A tryptophan in a loop between two strands was the most distinctive residue of this site on the plectin/eS10 N-terminal domain-containing protein from Tubulinosematidae. Every structure and binding outcome described here was predicted by computation, and none was measured.

Target, possibly a single domain of the protein: MRRIKTEHILLMKKHLAEKNGIVVEDIVKGNHPVLNIPNLDVMCFCKSLEGKGMAKKTHVWKHSFYTLTKEGIIKLREELSYDVVLSVNLEQTANLNEETAIIN

Starting minibinder: SPDEVRPPRLKELVRTLDGNAEVLSLDFVREAYNIMRGRVQEADRAGSPYAPEMIRLLGELKRVVEKVEALQAQ

Backbone model:
């Protein structure tokens, strides 16, 4: 199980909420060219979405294309809205501890 | 090899993007096209026996890009 920084989760959620899809190169080393997040973090996050029925993976030649399902579009936008509100509240309380994303 | 571009996998990508054209962003579909164009060109230069079919499927993927462009122009 891999911990992903909360800031990286927000970036990936914003990307997916805007585009309803994301592509990641299947190389463990290196960073996603748009998000500048380790490829492994993007892959782990997207695998979690697939496990929840929120995304579908199409693998083509060293790239994995994730497209959101109808349920995934709705749920992701709800999660993003909550995460933004929580982030503002935590800044106001000055209580920012690490958060862990559970990856299947 | 599982890392080589193969027609059934590219066909699945085309079908998936086409089926989601109304919700996918144009830049995502363009990115997918550009990635696959590069991979198909590499396979063609390497002499892949699948190159003719992959080139045809790349044309289908280009039509999906054009479909998304048209939908966003509305």
């Amino acid at each position: 199980m891999r911990r992903i920084k909360t800031e990286h989760i927000l970036l990936m959620k914003k990307h997916l909420a805007e585009k309803n899809g994301i592509v990641v190169e299947d190389i463990v080393k290196g960073n996603h060219p748009v998000l500048n997040i380790p490829n492994l973090d993007v892959m782990c996050f997207c695998k979690s979405l697939e496990g929840k029925g929120m995304a579908k993976k199409t693998h083509v030649w060293k790239h994995s294309f994730y497209t959101l399902t109808k349920e995934g579009i709705i749920k992701l936008r709800e999660e993003l809205s909550y995460d933004v509100v929580l982030s503002v509240n935590l800044e106001q309380t000055a209580n920012l501890n690490e958060e862990t994303a559970i990856i299947n | 090899s599982p890392d080589e571009v193969r027609p059934p996998r590219l066909k699945e990508l085309v079908r998936t993007l086409d089926g989601n054209a109304e919700v996918l962003s144009l830049d995502f579909v363009r990115e997918a096209y550009n990635i696959m164009r590069g991979r198909v060109q590499e396979a063609d230069r390497a002499g892949s026996p699948y190159a003719p079919e992959m080139i045809r499927l790349l044309g289908e993927l280009k039509r999906v890009v054009e479909k998304v462009e048209a939908l966003q122009a509305q």

The tryptophan, target W61, lay beside a strand surface that included T58, V60, F65 and T67. The 74-residue binder covered this surface with its first two helices, while the loop joining them ran past target K19 and N20. Each variant was compared with the reference, meaning the best design up to that point, initially the starting sequence.

## Variant 1: E31S

E31S was predicted to be damaging. In the binder's second helix, E31 had rested against target V23, whereas serine made no lasting contact. The carbon stem of glutamate probably covered the valine in a way that a short side chain could not. New contacts elsewhere, including a salt bridge from binder E12 to target K56, did not compensate.

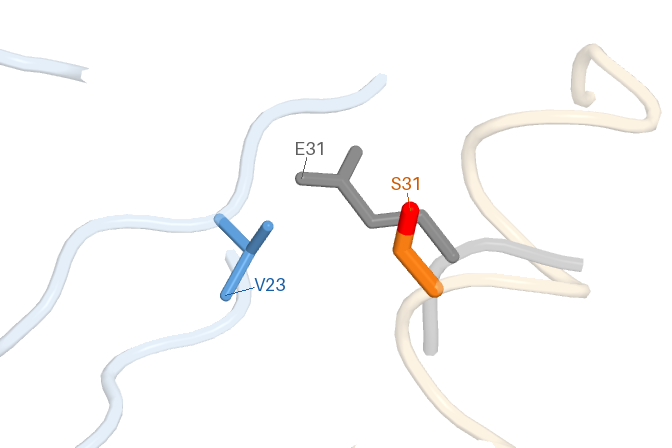
E31S near target V23, with the old side chain in gray, the new one in orange and the target in blue. Dashes in these pictures mark polar contacts in a single prediction; only those that persist from model to model count as bonds in the text.

## Variant 2: L10M

L10M was predicted to be tolerated. Leucine and methionine both merely grazed target V60 from the first helix, which suggested that this peripheral position could accept either hydrophobic residue. Binder F28 lost its contact with target F65 without evident cost, and the reference stayed the same.

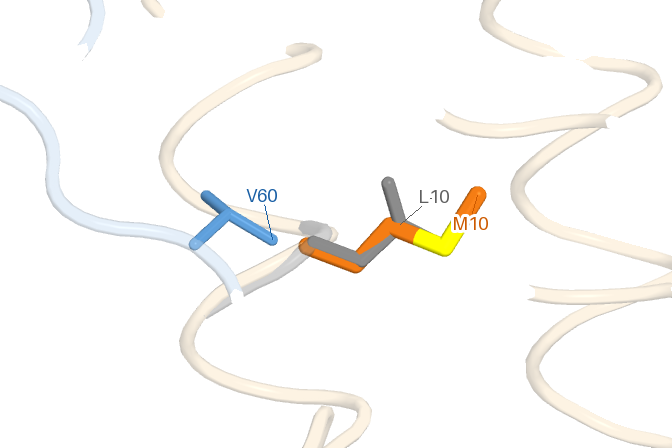
L10M beside target V60.

## Variant 3: F28N

F28N was predicted to destabilize the complex severely. From the second helix, F28 had spread its ring over target G21, I22, F65 and T67. With asparagine, the binder could not be placed reliably, so no new contacts could be assigned. A small polar amide was presumably a poor substitute for a broad nonpolar ring on this patch.

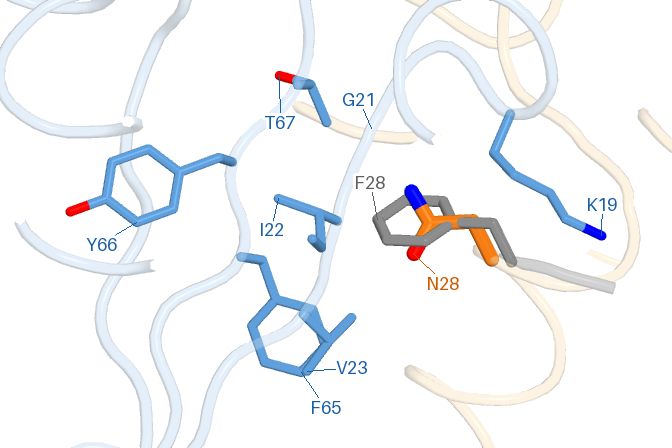
F28N with the surrounding target residues, including G21, I22, F65 and T67.

## Variant 4: L13H

L13H was predicted to be highly damaging. L13, in the first helix, had nestled among target T58, V60 and F65, and histidine reached the same residues. The contacts therefore explained little, although binder E12 did lose touch with target T58. A likely cause was the burial of polar ring nitrogens on a largely nonpolar surface.

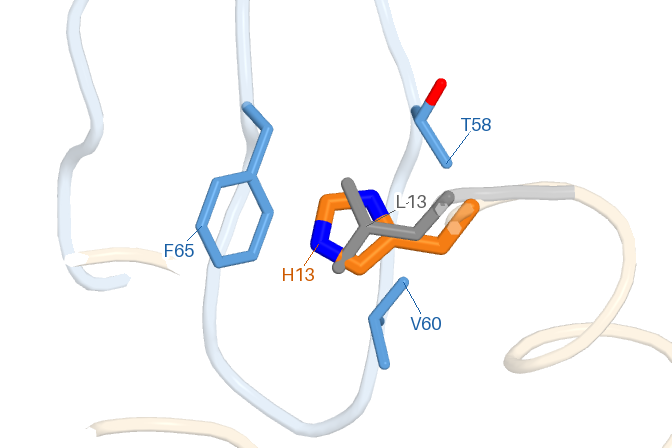
L13H among target T58, V60 and F65.

## Variant 5: R15N/A32Q

A large destabilization of the complex was predicted for R15N/A32Q. Position 15, in the first helix, had no persistent target contact with either residue. In the second helix, A32 had sat against target F65; glutamine instead met target V60 and hydrogen-bonded to the backbone of target W61, with the binder in a different pose. The longer side chain may not have fitted the space alanine occupied, but neither mutation was tested alone.

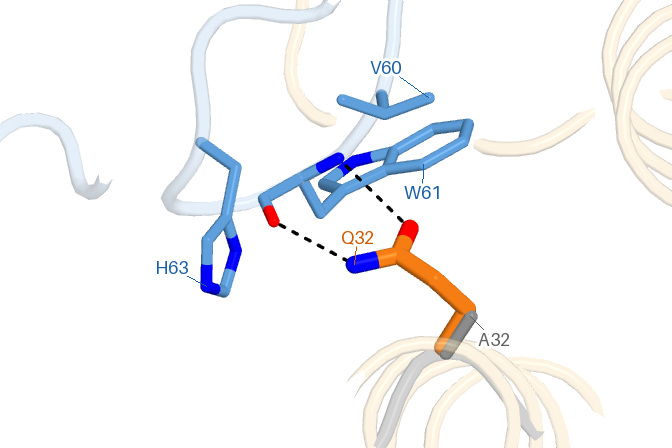
A32Q near target V60, W61 and H63, with the old binder superimposed on the new pose.

## Variant 6: F28T/E31M

F28T/E31M was predicted to be strongly damaging. Threonine only brushed target K19 and G21, giving up the contacts that phenylalanine had made with target I22, F65 and T67. M31 still lay against target V23, although binder I35 no longer did. Loss of the ring was the likelier cause, in keeping with F28N, but the effect of methionine could not be separated.

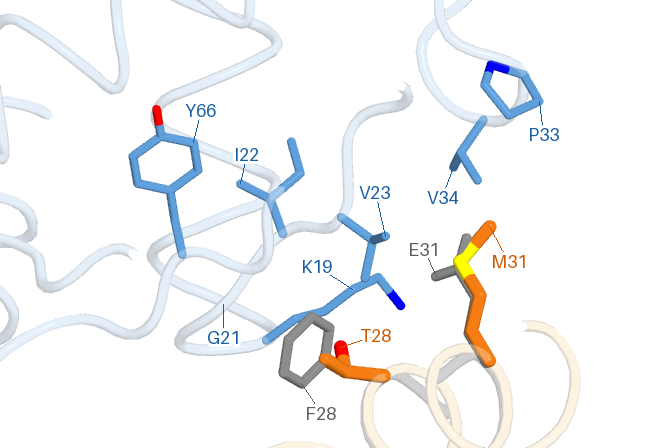
F28T/E31M with target K19, G21, I22 and V23.

## Variant 7: D3M/L13A

D3M/L13A was predicted to destabilize the complex greatly. Near the binder's N-terminus, D3 had skimmed target W61 and K62, and methionine settled against K62. Alanine at position 13 kept the contact with target F65 but fell short of T58 and V60. Binder L17 gained a contact with target F65 as binder F28 lost one. An underfilled hydrophobic center was a plausible explanation, though D3M might also have contributed.

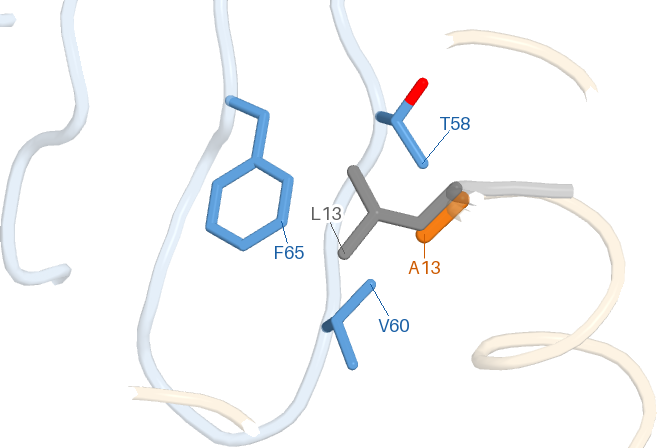
L13A facing target T58, V60 and F65.

## Variant 8: N20R

N20R was predicted to be neutral. At the end of the first helix, binder N20 had made only glancing contact with target T67 and L68. Arginine extended to hydrogen-bond with the backbone of target L68 and lie against target T69, while binder D27 packed less closely with target K19. A bond at the exposed rim may have gained little over bonding to water. The mutation was not retained.

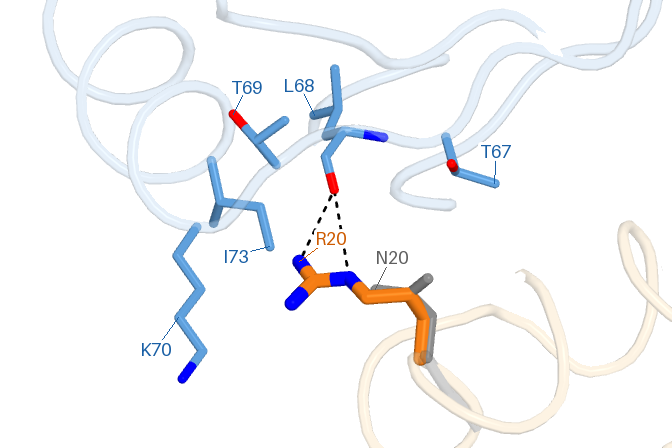
N20R near target T67, L68 and T69.

## Variant 9: S25N

The prediction for S25N was that it would be tolerated. In the binder's loop, serine and asparagine both lay against target K19 and formed a backbone-to-backbone hydrogen bond with it, an interaction that requires no particular side chain. Binder D27 lost its contact with that lysine, salt bridge included, which suggested that the charge pair was dispensable. The reference was unchanged.

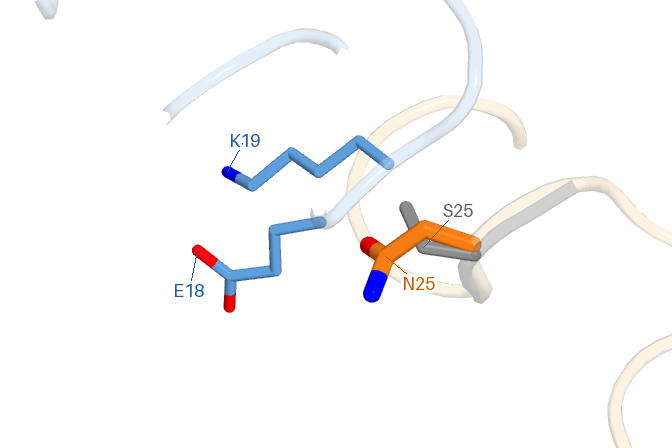
S25N alongside target E18 and K19.

## Variant 10: L13R

L13R was predicted to be severely damaging. Where leucine had fitted against target T58, V60 and F65, arginine left the binder with no dependable placement. Burying a long, charged side chain there was probably too costly, consistent with the result for histidine.

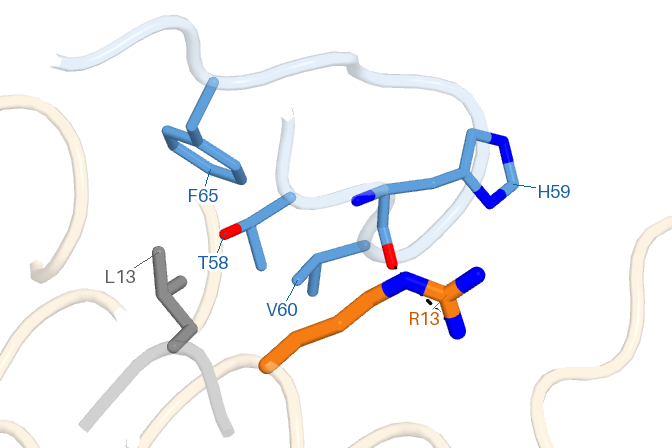
L13R with target T58, H59, V60 and F65.

## Variant 11: D27N/A43V

D27N/A43V was predicted to destabilize the complex. Both positions were in the second helix. Asparagine gave up the salt bridge from D27 to target K19 and retained only a faint contact, while valine pressed against target W61, which alanine had scarcely reached. Since the same salt bridge had disappeared harmlessly with S25N, its loss was not a sufficient explanation, and neither mutation could be singled out.

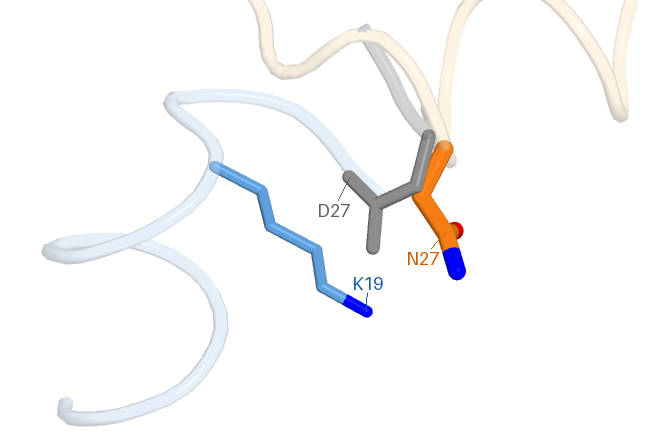
D27N next to target K19.

## Variant 12: L13F/F28M

L13F/F28M was predicted to be very damaging. The leucine had covered target T58, V60 and F65, and the phenylalanine had covered target G21, I22, F65 and T67; with both replaced, no trustworthy binding arrangement emerged. Both new residues were hydrophobic, so shape appeared to matter as well as nonpolar character. Either mutation, or both, could have been responsible.

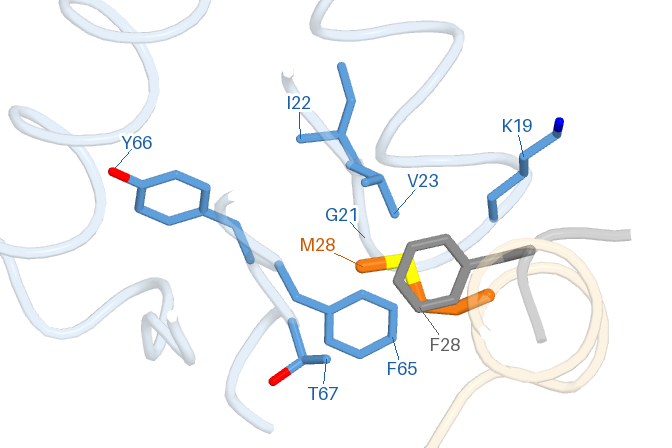
F28M with target G21, I22, F65, T67 and their neighbors.

## Variant 13: S25A

S25A was predicted to be advantageous, and this variant became the reference. Like serine, alanine lay against target K19 and kept the backbone hydrogen bond to it, so the contacts did not account for the gain. A methyl group may have suited the lysine's carbon chain better than the polar side chains of serine or asparagine did.

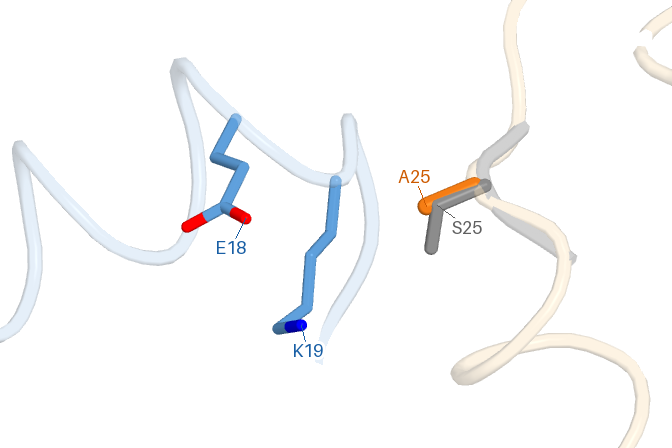
S25A alongside target E18 and K19.

## Variant 14: P7V/D27S

P7V/D27S, added to S25A, was predicted to stabilize the complex, and both mutations were carried into the new reference. Neither proline nor valine at position 7, in the first helix, held a contact with the target. S27 replaced the salt bridge to target K19 with a hydrogen bond. Elsewhere, binder R6 met target W61, binder E12 formed a salt bridge with target K56, and binder L24 reached target T67, while binder D3 and V5 lost contact with target K62 and W61, respectively. Removing proline may have adjusted the start of the helix, but the benefit could not be assigned to either mutation.

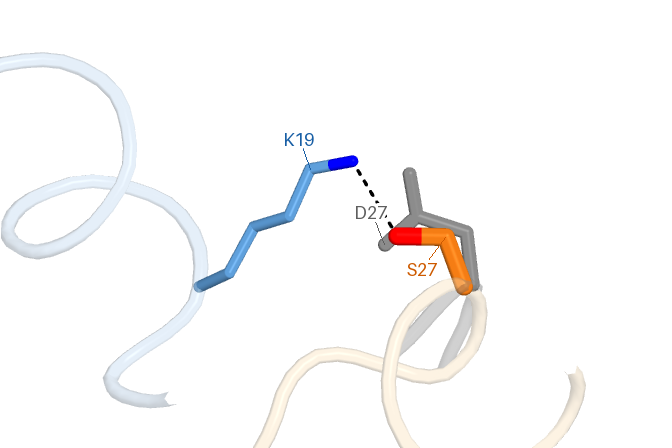
D27S next to target K19.

## Variant 15: R39K/A46R

R39K/A46R was predicted to be tolerated. In the second helix, lysine lay against target W61 as arginine had, probably because both offer a long carbon chain and a positive charge to the aromatic ring. R46 just reached the tryptophan, with which alanine had made no sustained contact, and binder A43 also came up against it. These additions brought no net gain and the mutations were not kept.

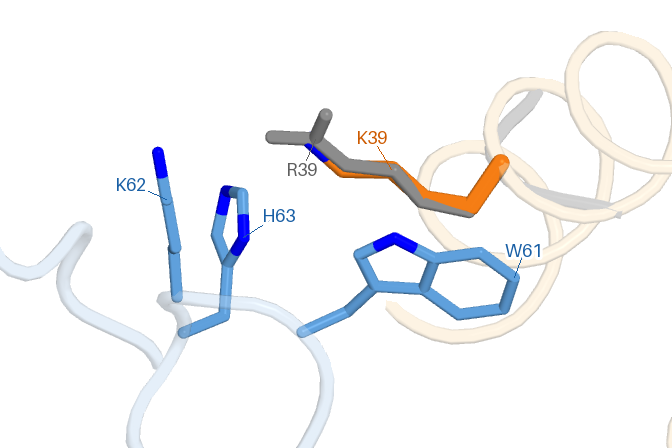
R39K near target W61, K62 and H63.

## Variant 16: R6Q

R6Q was predicted to leave the stability of the complex essentially unchanged. From the first helix, glutamine preserved arginine's contact with target W61 and added a hydrogen bond to its backbone. Binder L10 also reached the tryptophan, while binder I35 lost contact with target F65. These gains and losses may have offset one another, and R6 was retained.

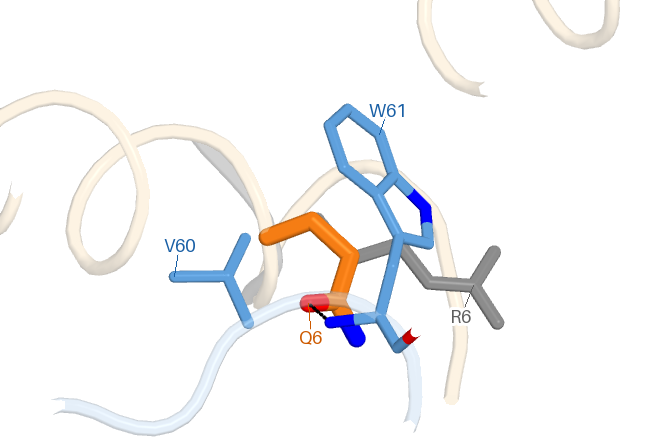
R6Q near target V60 and W61.

## The final design and the site's preferences

The best design was variant 14, carrying P7V/S25A/D27S. It was predicted to bind far better than the starting design, with a confidently modelled interface.

Final sequence: SPDEVRVPRLKELVRTLDGNAEVLALSFVREAYNIMRGRVQEADRAGSPYAPEMIRLLGELKRVVEKVEALQAQ

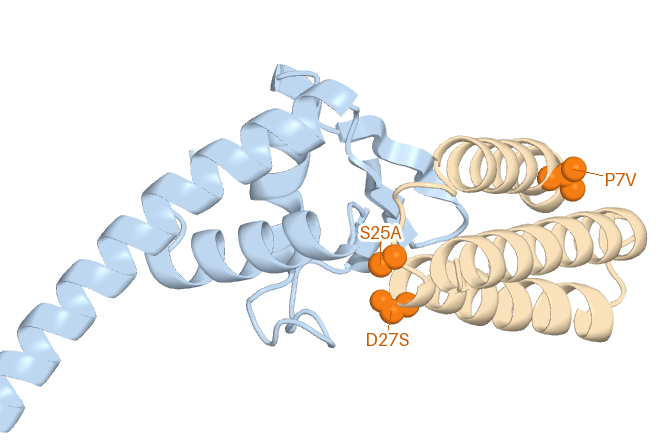
The final complex, with the target in pale blue, the binder in pale orange and the side chains that differ from the start as orange spheres.

The predictions favored a hydrophobic center built on two binder residues: leucine at position 13, against target T58, V60 and F65, and phenylalanine at position 28, across target G21, I22, V23, F65 and T67. Binder A32, I35 and M36 completed the cover over target F65. Position 31 appeared to need a side chain long enough to reach target V23, and position 32 probably needed to stay small.

Around this center, the predictions favored alanine at binder position 25, with its backbone bonded to target K19, and serine at 27 together with valine at 7. A salt bridge to target K19 was not required. Beside target W61, long polar side chains served at binder positions 6 and 39, with some latitude in their identity, and additional contacts at this edge or near target L68 brought no predicted benefit.

The changes to avoid were polar or charged residues at binder positions 13 and 28, and serine at 31. On the less direct evidence of paired mutations, the predictions also disfavored shrinking or reshaping L13 and F28, enlarging A32, and combining D27N with A43V.